One side chain stands out at this site: a lone phenylalanine, set in a strand among arginines and lysines. It belongs to a MarR-family transcriptional regulator from Thioalkalivibrio, a family of DNA-binding proteins; the sequence used may be only one domain of it.

Target sequence: MPEATTQPEPLKTLPEETRLQALRLLAENPELTQRELADELGISLGATNYVLRALIDQGWVKAENFRKSHRKRAYLYLLTPAGLAEKLRVTRAFLALKQAKYRAIEQEIETLRRELREETGA

Starting binder: DDDDDEADELDEKIRELRRRAFRLLNKIQEEALARAKSPEEEAIIIEIVSAIYEIISKITITLRNLIHQ

Backbone model:
């Protein structure tokens, strides 16, 4: 039987959740460097590079150069139309998952409240 | 340097306005998709939203390039 009281570790959901978080961060700030993105995601720079390359290879993100100063260039990581559609799809899926978990927690709280009433109903 | 400080403040204002614009665009997309009656309508909505997203991004890139010349 599943361990209902043990929180699932983020590692089991990391690829999908991490990809969504990366899409969300880039949608709001396409000027993030890979280092900054890694910091926001809480993962290594190497793992971030892998995620970003996967998003680009899927056609969800494109990289474009822009001038940061007279002598410096930087990359801008923009979501493509397919990337925006994927962001929406995965956001809806995760929302449904979170709503189900919230309802389960509500049931646990009501059980505890009932238990306390039974102990103090004398 | 005074010029660098003013450019940094303008950059932050551009980023804030971009974030607000994207939040509004996302809200409009969600509302429009909720009213869509077919996959074809959904595709049109996503296409329009994507075009607006790219316009906002291009405008802010252009402004950044002009500020940092």
């Amino acid at each position: 039987m599943p361990e209902a009281t043990t929180q699932p570790e983020p590692l089991k959901t990391l690829p999908e959740e991490t990809r969504l978080q990366a899409l969300r961060l880039l949608a709001e700030n396409p000027e993030l460097t890979q280092r900054e993105l890694a910091d926001e995601l809480g993962i290594s720079l190497g793992a971030t590079n892998y995620v970003l390359r996967a998003l680009i290879d899927q056609g969800w993100v494109k990289a474009e150069n822009f001038r940061k100063s007279h002598r410096k260039r930087a990359y801008l990581y923009l979501l493509t139309p397919a990337g925006l559609a994927e962001k929406l799809r995965v956001t809806r899926a995760f929302l449904a998952l979170k709503q189900a978990k919230y309802r389960a927690i509500e049931q646990e709280i009501e059980t505890l409240r009932r238990e306390l009433r039974e102990e103090t109903g004398a | 340097d005074d010029d660098d400080d003013e450019a940094d403040e303008l950059d932050e204002k551009i980023r804030e306005l971009r974030r607000r614009a994207f939040r509004l665009l996302n809200k409009i997309q969600e509302e429009a998709l909720a009213r869509a009656k077919s996959p074809e309508e959904e595709a049109i909505i996503i296409e329009i939203v994507s075009a607006i997203y790219e316009i906002i991004s291009k405008i802010t890139i252009t402004l950044r390039n002009l500020i940092h010349q």

That phenylalanine is the target's F66. Near it lie basic residues (K62, R67, K68, R73) and the nonpolar L76 and L78. Further along the site come A27, a run of acids (E28, E31, E36), then P81, L84, L88 and R92. The binder was a 69-residue minibinder, and every position changed below sat on its helix 1 or helix 2. Structures and outcomes alike were computed by predicting each complex and judging its interface; none was measured. The starting binder had no confidently predicted placement on the target.

### Round 1: E54A

This substitution replaced a helix 2 glutamate with alanine, removing its charge and most of its length. With no reliable pose, E54 could not be assigned a target contact. According to the prediction, the E54A variant bound the target about as well as the baseline, which stayed as it was. A54 had no dependable placement either, so the contacts could not explain the result.

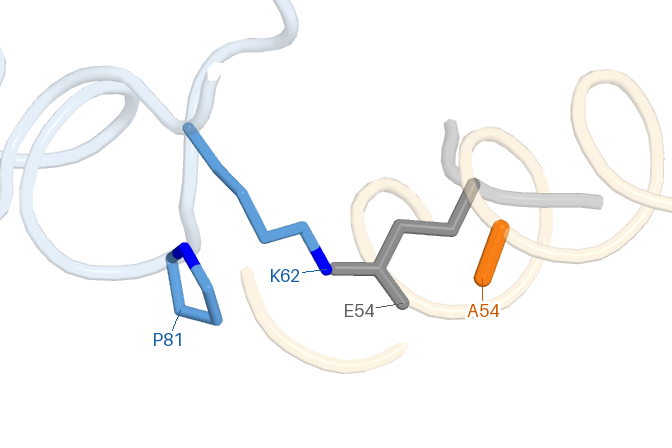
Close-up of E54A, with the old side chain in gray, the new one in orange and target residues K62 and P81 in blue. The close-ups each come from a single predicted structure, whose polar contacts are dashed; the text goes by what most predictions agree on, which may be fewer bonds.

### Round 2: S50M + Y53I

Both substitutions were on helix 2: a small polar serine became a long methionine, and a tyrosine became isoleucine. Neither original residue had a trustworthy contact. Substitution set S50M + Y53I, predicted standing against the baseline: underperformed it. The baseline was kept. The pose remained uncertain, leaving no contact-based reason and no way to separate the two changes.

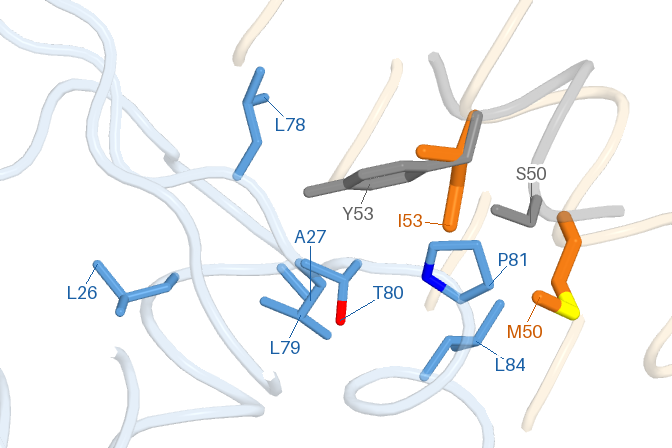
Close-up of S50M and Y53I, with target residues L26, A27, L78, L79, T80, P81 and L84.

### Round 3: S57A + H68F

On helix 2, serine 57 became alanine, and histidine 68, near the binder's C-terminus, became phenylalanine. Neither had a reliable contact beforehand. Relative to the baseline, the predicted affinity of the S57A + H68F binder was raised, and it became the new baseline. A57 now packed against the target's L78, while F68 lay against R67 and H70. Nonpolar alanine plausibly suits a leucine better than serine does, though the two substitutions were not tested apart.

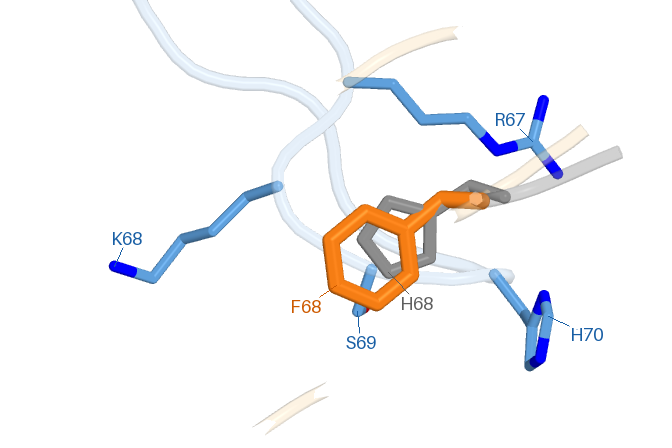
Close-up of H68F, the old binder laid onto the new pose, with target residues R67, K68, S69 and H70.

### Round 4: S50A + Y53F

With a pose now available, S50 was seen against the target's P81. The Y53 side chain hydrogen-bonded to the backbone of L26 and packed against P30, L78 and L79. The substitutions stripped a hydroxyl from each. According to the prediction, the S50A + Y53F variant bound the target far better than the baseline, and it was carried forward. A50 kept P81, but F53 made only loose contact with A27 and L78. Fewer contacts at position 53 do not explain so large a gain.

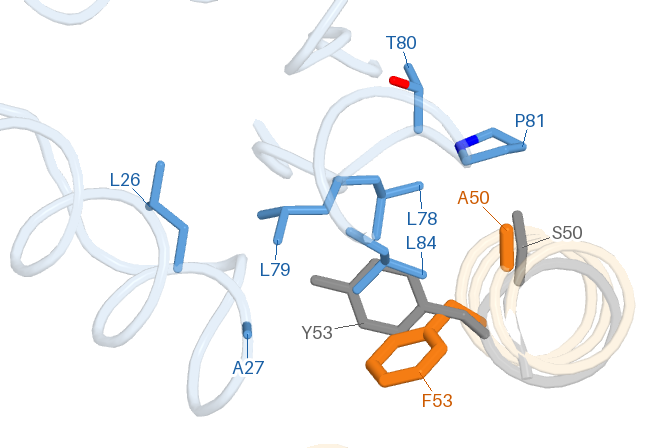
Close-up of Y53F and S50A, with target residues L26, A27, L78, L79, T80, P81 and L84.

### Round 5: N26D

On helix 1, the binder's N26 packed against the target's A27 and hydrogen-bonded to its backbone through the side chain. Aspartate is nearly the same size but carries a negative charge. Substitution N26D, predicted standing against the baseline: underperformed it by a wide margin. The baseline was retained. D26 lost both interactions with A27 and only grazed K87; nearby, the binder's F22 lost L78. A charge probably fits poorly beside a small nonpolar alanine.

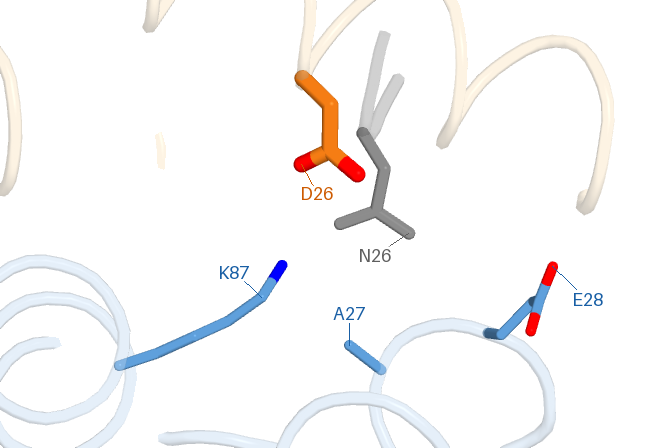
Close-up of N26D, with target residues A27, E28 and K87.

### Round 6: A50M + F53R

In the baseline, A50 packed against P81 and F53 lightly met A27 and L78. The substitutions put a long methionine at the first position and a positively charged arginine at the second. Relative to the baseline, the predicted affinity of the A50M + F53R binder was greatly lowered, and the baseline stood. The confident placement disappeared. Arginine's charge may be unwelcome near A27 and L78, but methionine's bulk could equally share the blame.

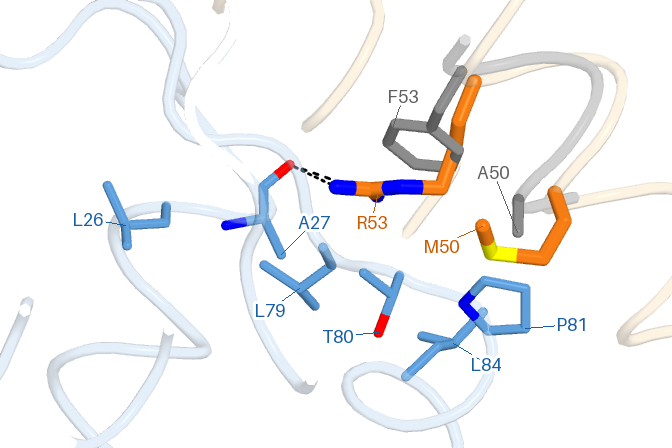
Close-up of A50M and F53R, with target residues L26, A27, L79, T80, P81 and L84.

### Round 7: F22I + A57V

F22, on helix 1, packed against the target's P30 and L78; A57, on helix 2, also packed against L78. One substitution exchanged an aromatic ring for a smaller branched chain, and the other enlarged an alanine. According to the prediction, the F22I + A57V variant bound the target far worse than the baseline, which was kept. I22 held P30 and picked up E28 but lost L78, whereas V57 still met L78. The smaller isoleucine may simply reach less of the surface, though A57V was not ruled out.

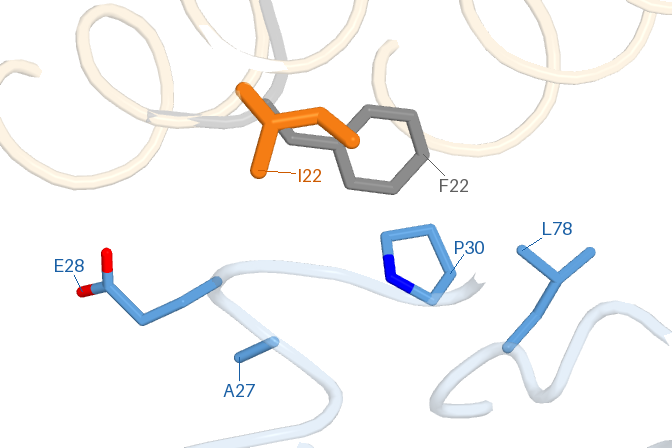
Close-up of F22I, with target residues A27, E28, P30 and L78.

### Round 8: F22H + E42Q

Here F22, still on P30 and L78, became histidine, a more polar ring. On helix 2, E42 formed a salt bridge with the target's R92, and glutamine removed its charge. Substitution set F22H + E42Q, predicted standing against the baseline: underperformed it. The baseline was unchanged. The H22 side chain hydrogen-bonded to the backbone of A27 and kept P30 but lost L78; Q42 kept only a hydrogen bond to R92. Lost nonpolar contact and lost charge pairing are both plausible causes.

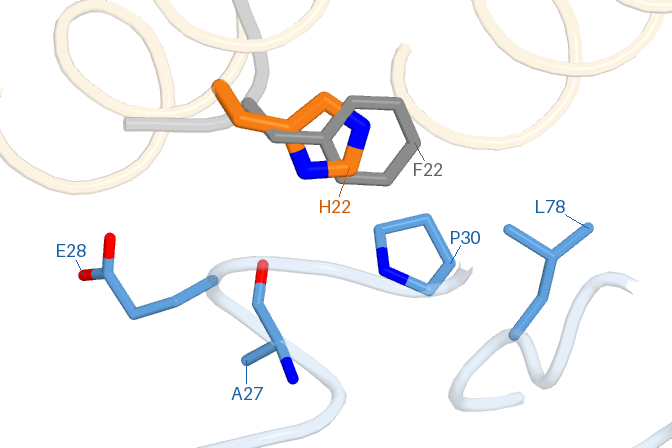
Close-up of F22H, with target residues A27, E28, P30 and L78.

### Round 9: L33M + E42Q

L33, near the end of helix 1, packed against the target's L88, and E42 again paired with R92. The first substitution exchanged one nonpolar side chain for another; the second again neutralized the acid. Relative to the baseline, the predicted affinity of the L33M + E42Q binder was greatly lowered, and the baseline stayed. M33 still packed against L88, and F22 gained E28, but Q42 had no steady contact. The missing charge pair fits the loss, without proving that L33M was harmless.

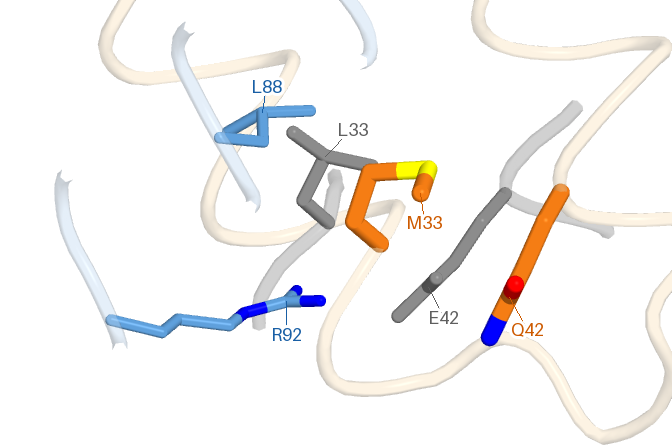
Close-up of L33M and E42Q, with target residues L88 and R92.

### Round 10: R23K + F68Q

The binder's R23, on helix 1, loosely met the target's E28, while F68 lay lightly against K68 and S69. Lysine preserved the positive charge; glutamine replaced a ring with a polar chain. According to the prediction, the R23K + F68Q variant bound the target about as well as the baseline, which was not replaced. K23 stayed near E28, and Q68 loosely touched K68, S69 and H70. With charge kept at one position and only light contact at the other, there was perhaps little to lose.

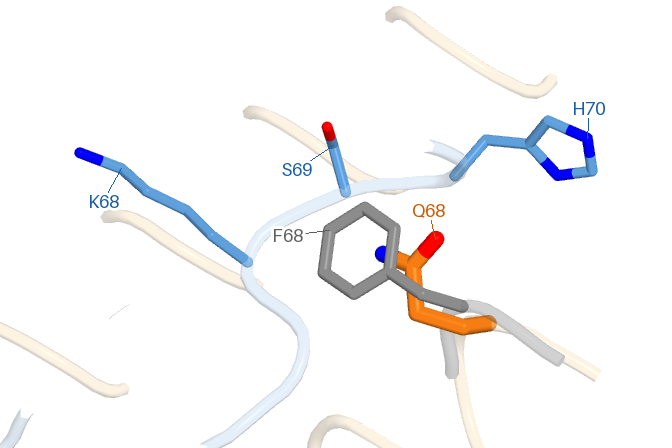
Close-up of F68Q, with target residues K68, S69 and H70.

### Round 11: N26V + F53M

N26 still packed against A27 and bonded to its backbone, and F53 loosely met A27 and L78. Valine brought a nonpolar side chain to the first position, and methionine a flexible one to the second. Substitution set N26V + F53M, predicted standing against the baseline: outperformed it. This binder became the baseline. V26 packed against A27 and E28, M53 added light contact with L84, and both F22 and R23 now packed against E28. Nonpolar valine plausibly suits A27, but the gain cannot be divided between the pair.

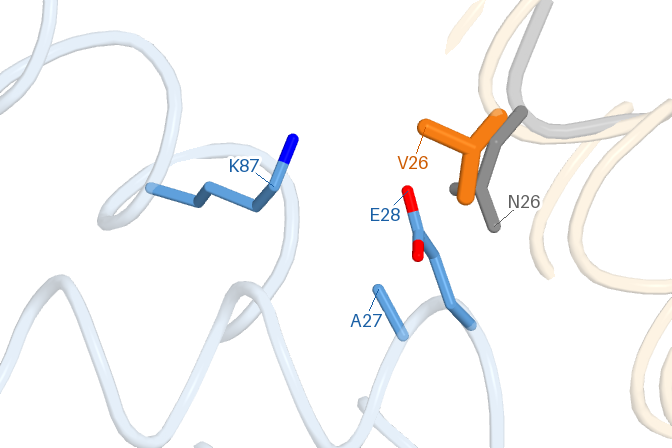
Close-up of N26V, with target residues A27, E28 and K87.

### Round 12: R15Q + R23Q

Two helix 1 arginines faced target acids: R15 packed against E31, and R23 against E28. Both became glutamine, which is shorter and uncharged. Relative to the baseline, the predicted affinity of the R15Q + R23Q binder was greatly lowered, so the baseline remained. Each glutamine made only loose contact with the same glutamate. Loss of positive charge beside acids is a likely reason, although the round does not show which arginine mattered more.

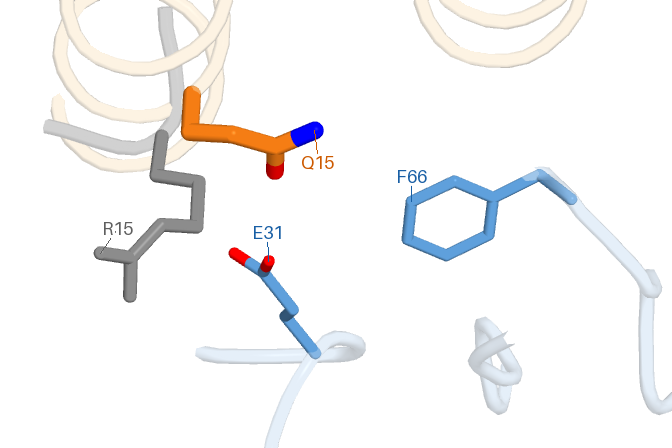
Close-up of R15Q, with target residues E31 and F66.

### Round 13: A57D + F68Q

A57 packed against the target's L78. F68 now packed against R67, K68, S69 and H70, with its backbone hydrogen-bonded to H70. The substitutions placed an acid at 57 and a polar chain at 68. According to the prediction, the A57D + F68Q variant bound the target far worse than the baseline, which was kept. No confident placement survived. A negative charge facing L78 is a plausible burden, but the loss of F68 may also have counted.

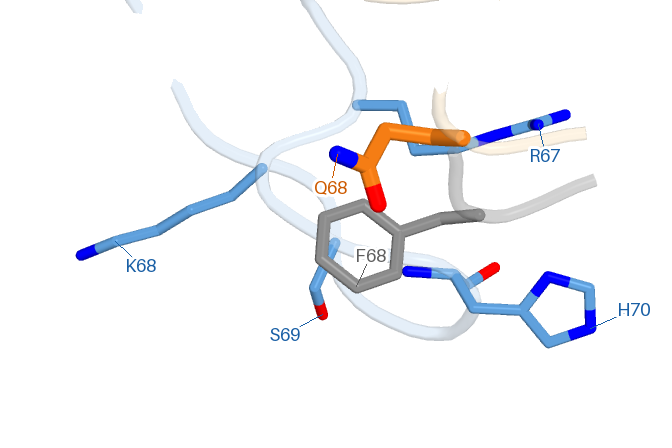
Close-up of F68Q, with target residues R67, K68, S69 and H70.

### Round 14: D11A + I61E

D11, early in helix 1, loosely met the target's K68. I61, on helix 2, packed against F66 and L76. Alanine removed the first side chain's charge, while glutamate introduced one at the second. Substitution set D11A + I61E, predicted standing against the baseline: underperformed it by a wide margin. The baseline held. The reliable pose was lost. Putting a charge against F66 and L76 probably hurt, though D11A was not isolated.

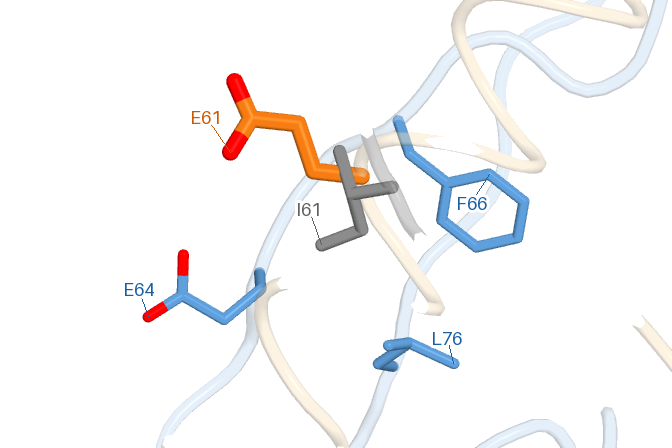
Close-up of I61E, the variant laid onto the earlier design's pose, with target residues E64, F66 and L76.

### Round 15: E30Y + E42T

E30, on helix 1, was loosely placed by the target's K87, and E42 paired with R92. Tyrosine and threonine replaced these two acids. Relative to the baseline, the predicted affinity of the E30Y + E42T binder was greatly lowered, and the baseline was retained. The binder adopted a different pose in which neither new residue had steady target contact. Removing two negative charges near basic residues may have contributed.

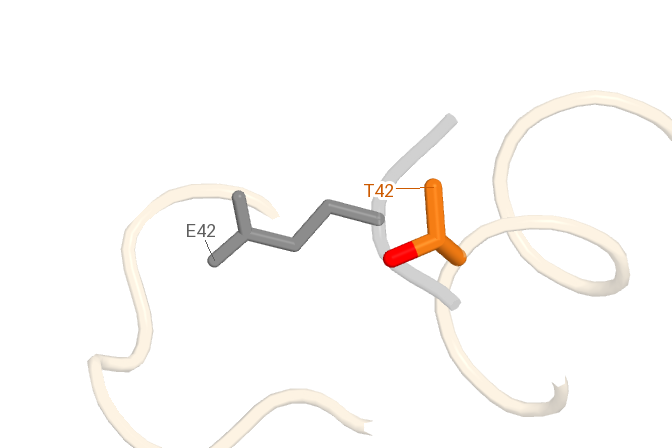
Close-up of E42T, the old binder laid onto the new pose; no target residue is close enough to be drawn.

### Round 16: R18M

The binder's R18, on helix 1, formed a salt bridge with the target's E31. Methionine offered similar reach without the charge. According to the prediction, the R18M variant bound the target better than the baseline and took its place. M18 packed against E31, while the R15 side chain gained a hydrogen bond to E31's backbone and a salt bridge with E36. The binder's E54 also no longer sat close to the like-charged E64. Removing one arginine may have left R15 freer to engage the acids.

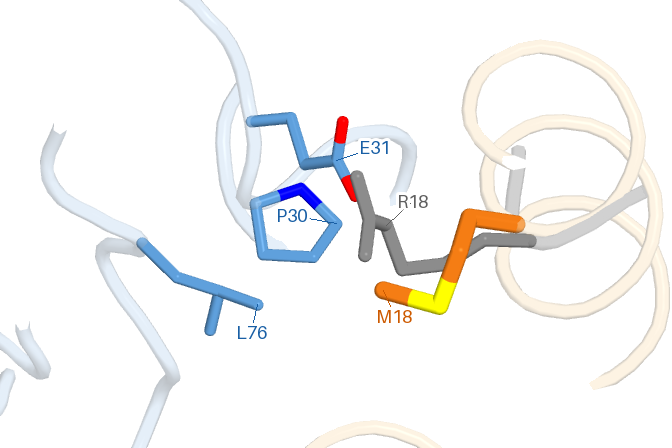
Close-up of R18M, with target residues P30, E31 and L76.

### Round 17: A50T + A57D

A50 packed against P81, and A57 against L76 and L78. Threonine added a small polar branch at 50; aspartate added a charge at 57. Substitution set A50T + A57D, predicted standing against the baseline: underperformed it by a wide margin. The baseline stayed in place. T50 kept P81, but the pose shifted. D57 paired with K62 while sitting near the like-charged E64, and R15 lost its polar contacts with E31 and E36. The acid's new pairing apparently did not repay the lost nonpolar contact.

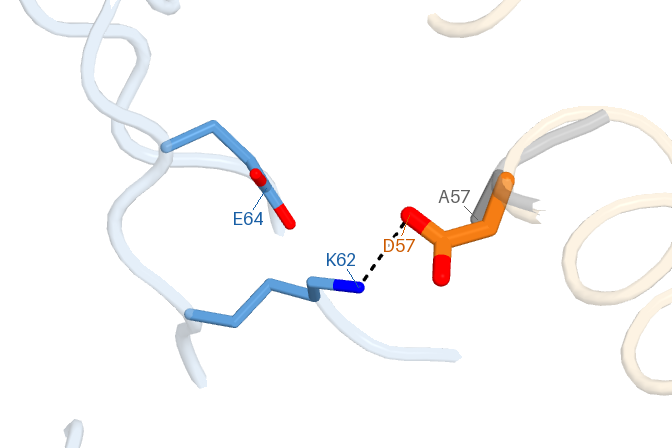
Close-up of A57D, the old binder laid onto the new pose, with target residues K62 and E64.

### The overall best

The binder from round 16 remained the best, predicted to bind far better than the start, with a confident interface.

Final binder: DDDDDEADELDEKIRELMRRAFRLLVKIQEEALARAKSPEEEAIIIEIVAAIMEIIAKITITLRNLIFQ

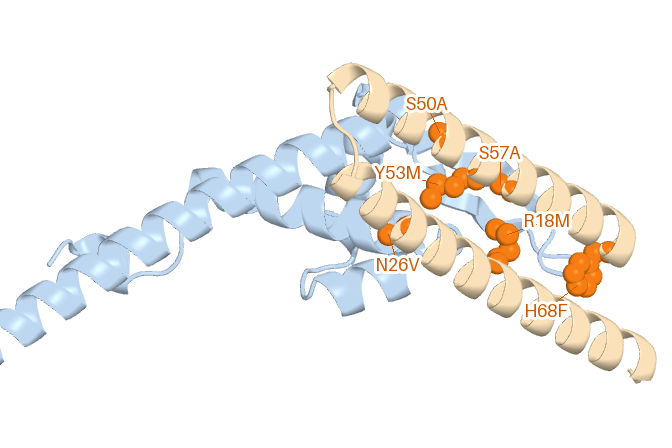
The whole final complex, target in pale blue and binder in pale orange, with side chains that differ from the start shown as orange spheres.

### What this target wants

The predictions favor a nonpolar core on helix 2: small alanines at 50 and 57, against P81 and L76/L78, and isoleucine at 61 against F66 and L76. Acids at 57 and 61 accompanied large losses, always alongside another substitution. Methionine at 50 also fared poorly in both pairings.

On helix 1, phenylalanine at 22 is favored for reaching P30 and L78; isoleucine and histidine each lost L78. Position 26 should avoid aspartate, the one loss there seen in isolation, and valine looks suitable beside A27. Methionine at 53 is acceptable, while arginine there is a risk.

Charge belongs at the edges. The predictions favor arginine at 15 and a positive side chain at 23 facing the target's acids, but methionine at 18, where removing an arginine helped by itself. Glutamate at 42 should stay opposite R92: each replacement coincided with a loss, though never alone. Aspartate at 11 suits K68, with less certainty. Phenylalanine at 68 is reasonable beside R67 and H70, but the evidence is mixed, since glutamine there once made no difference.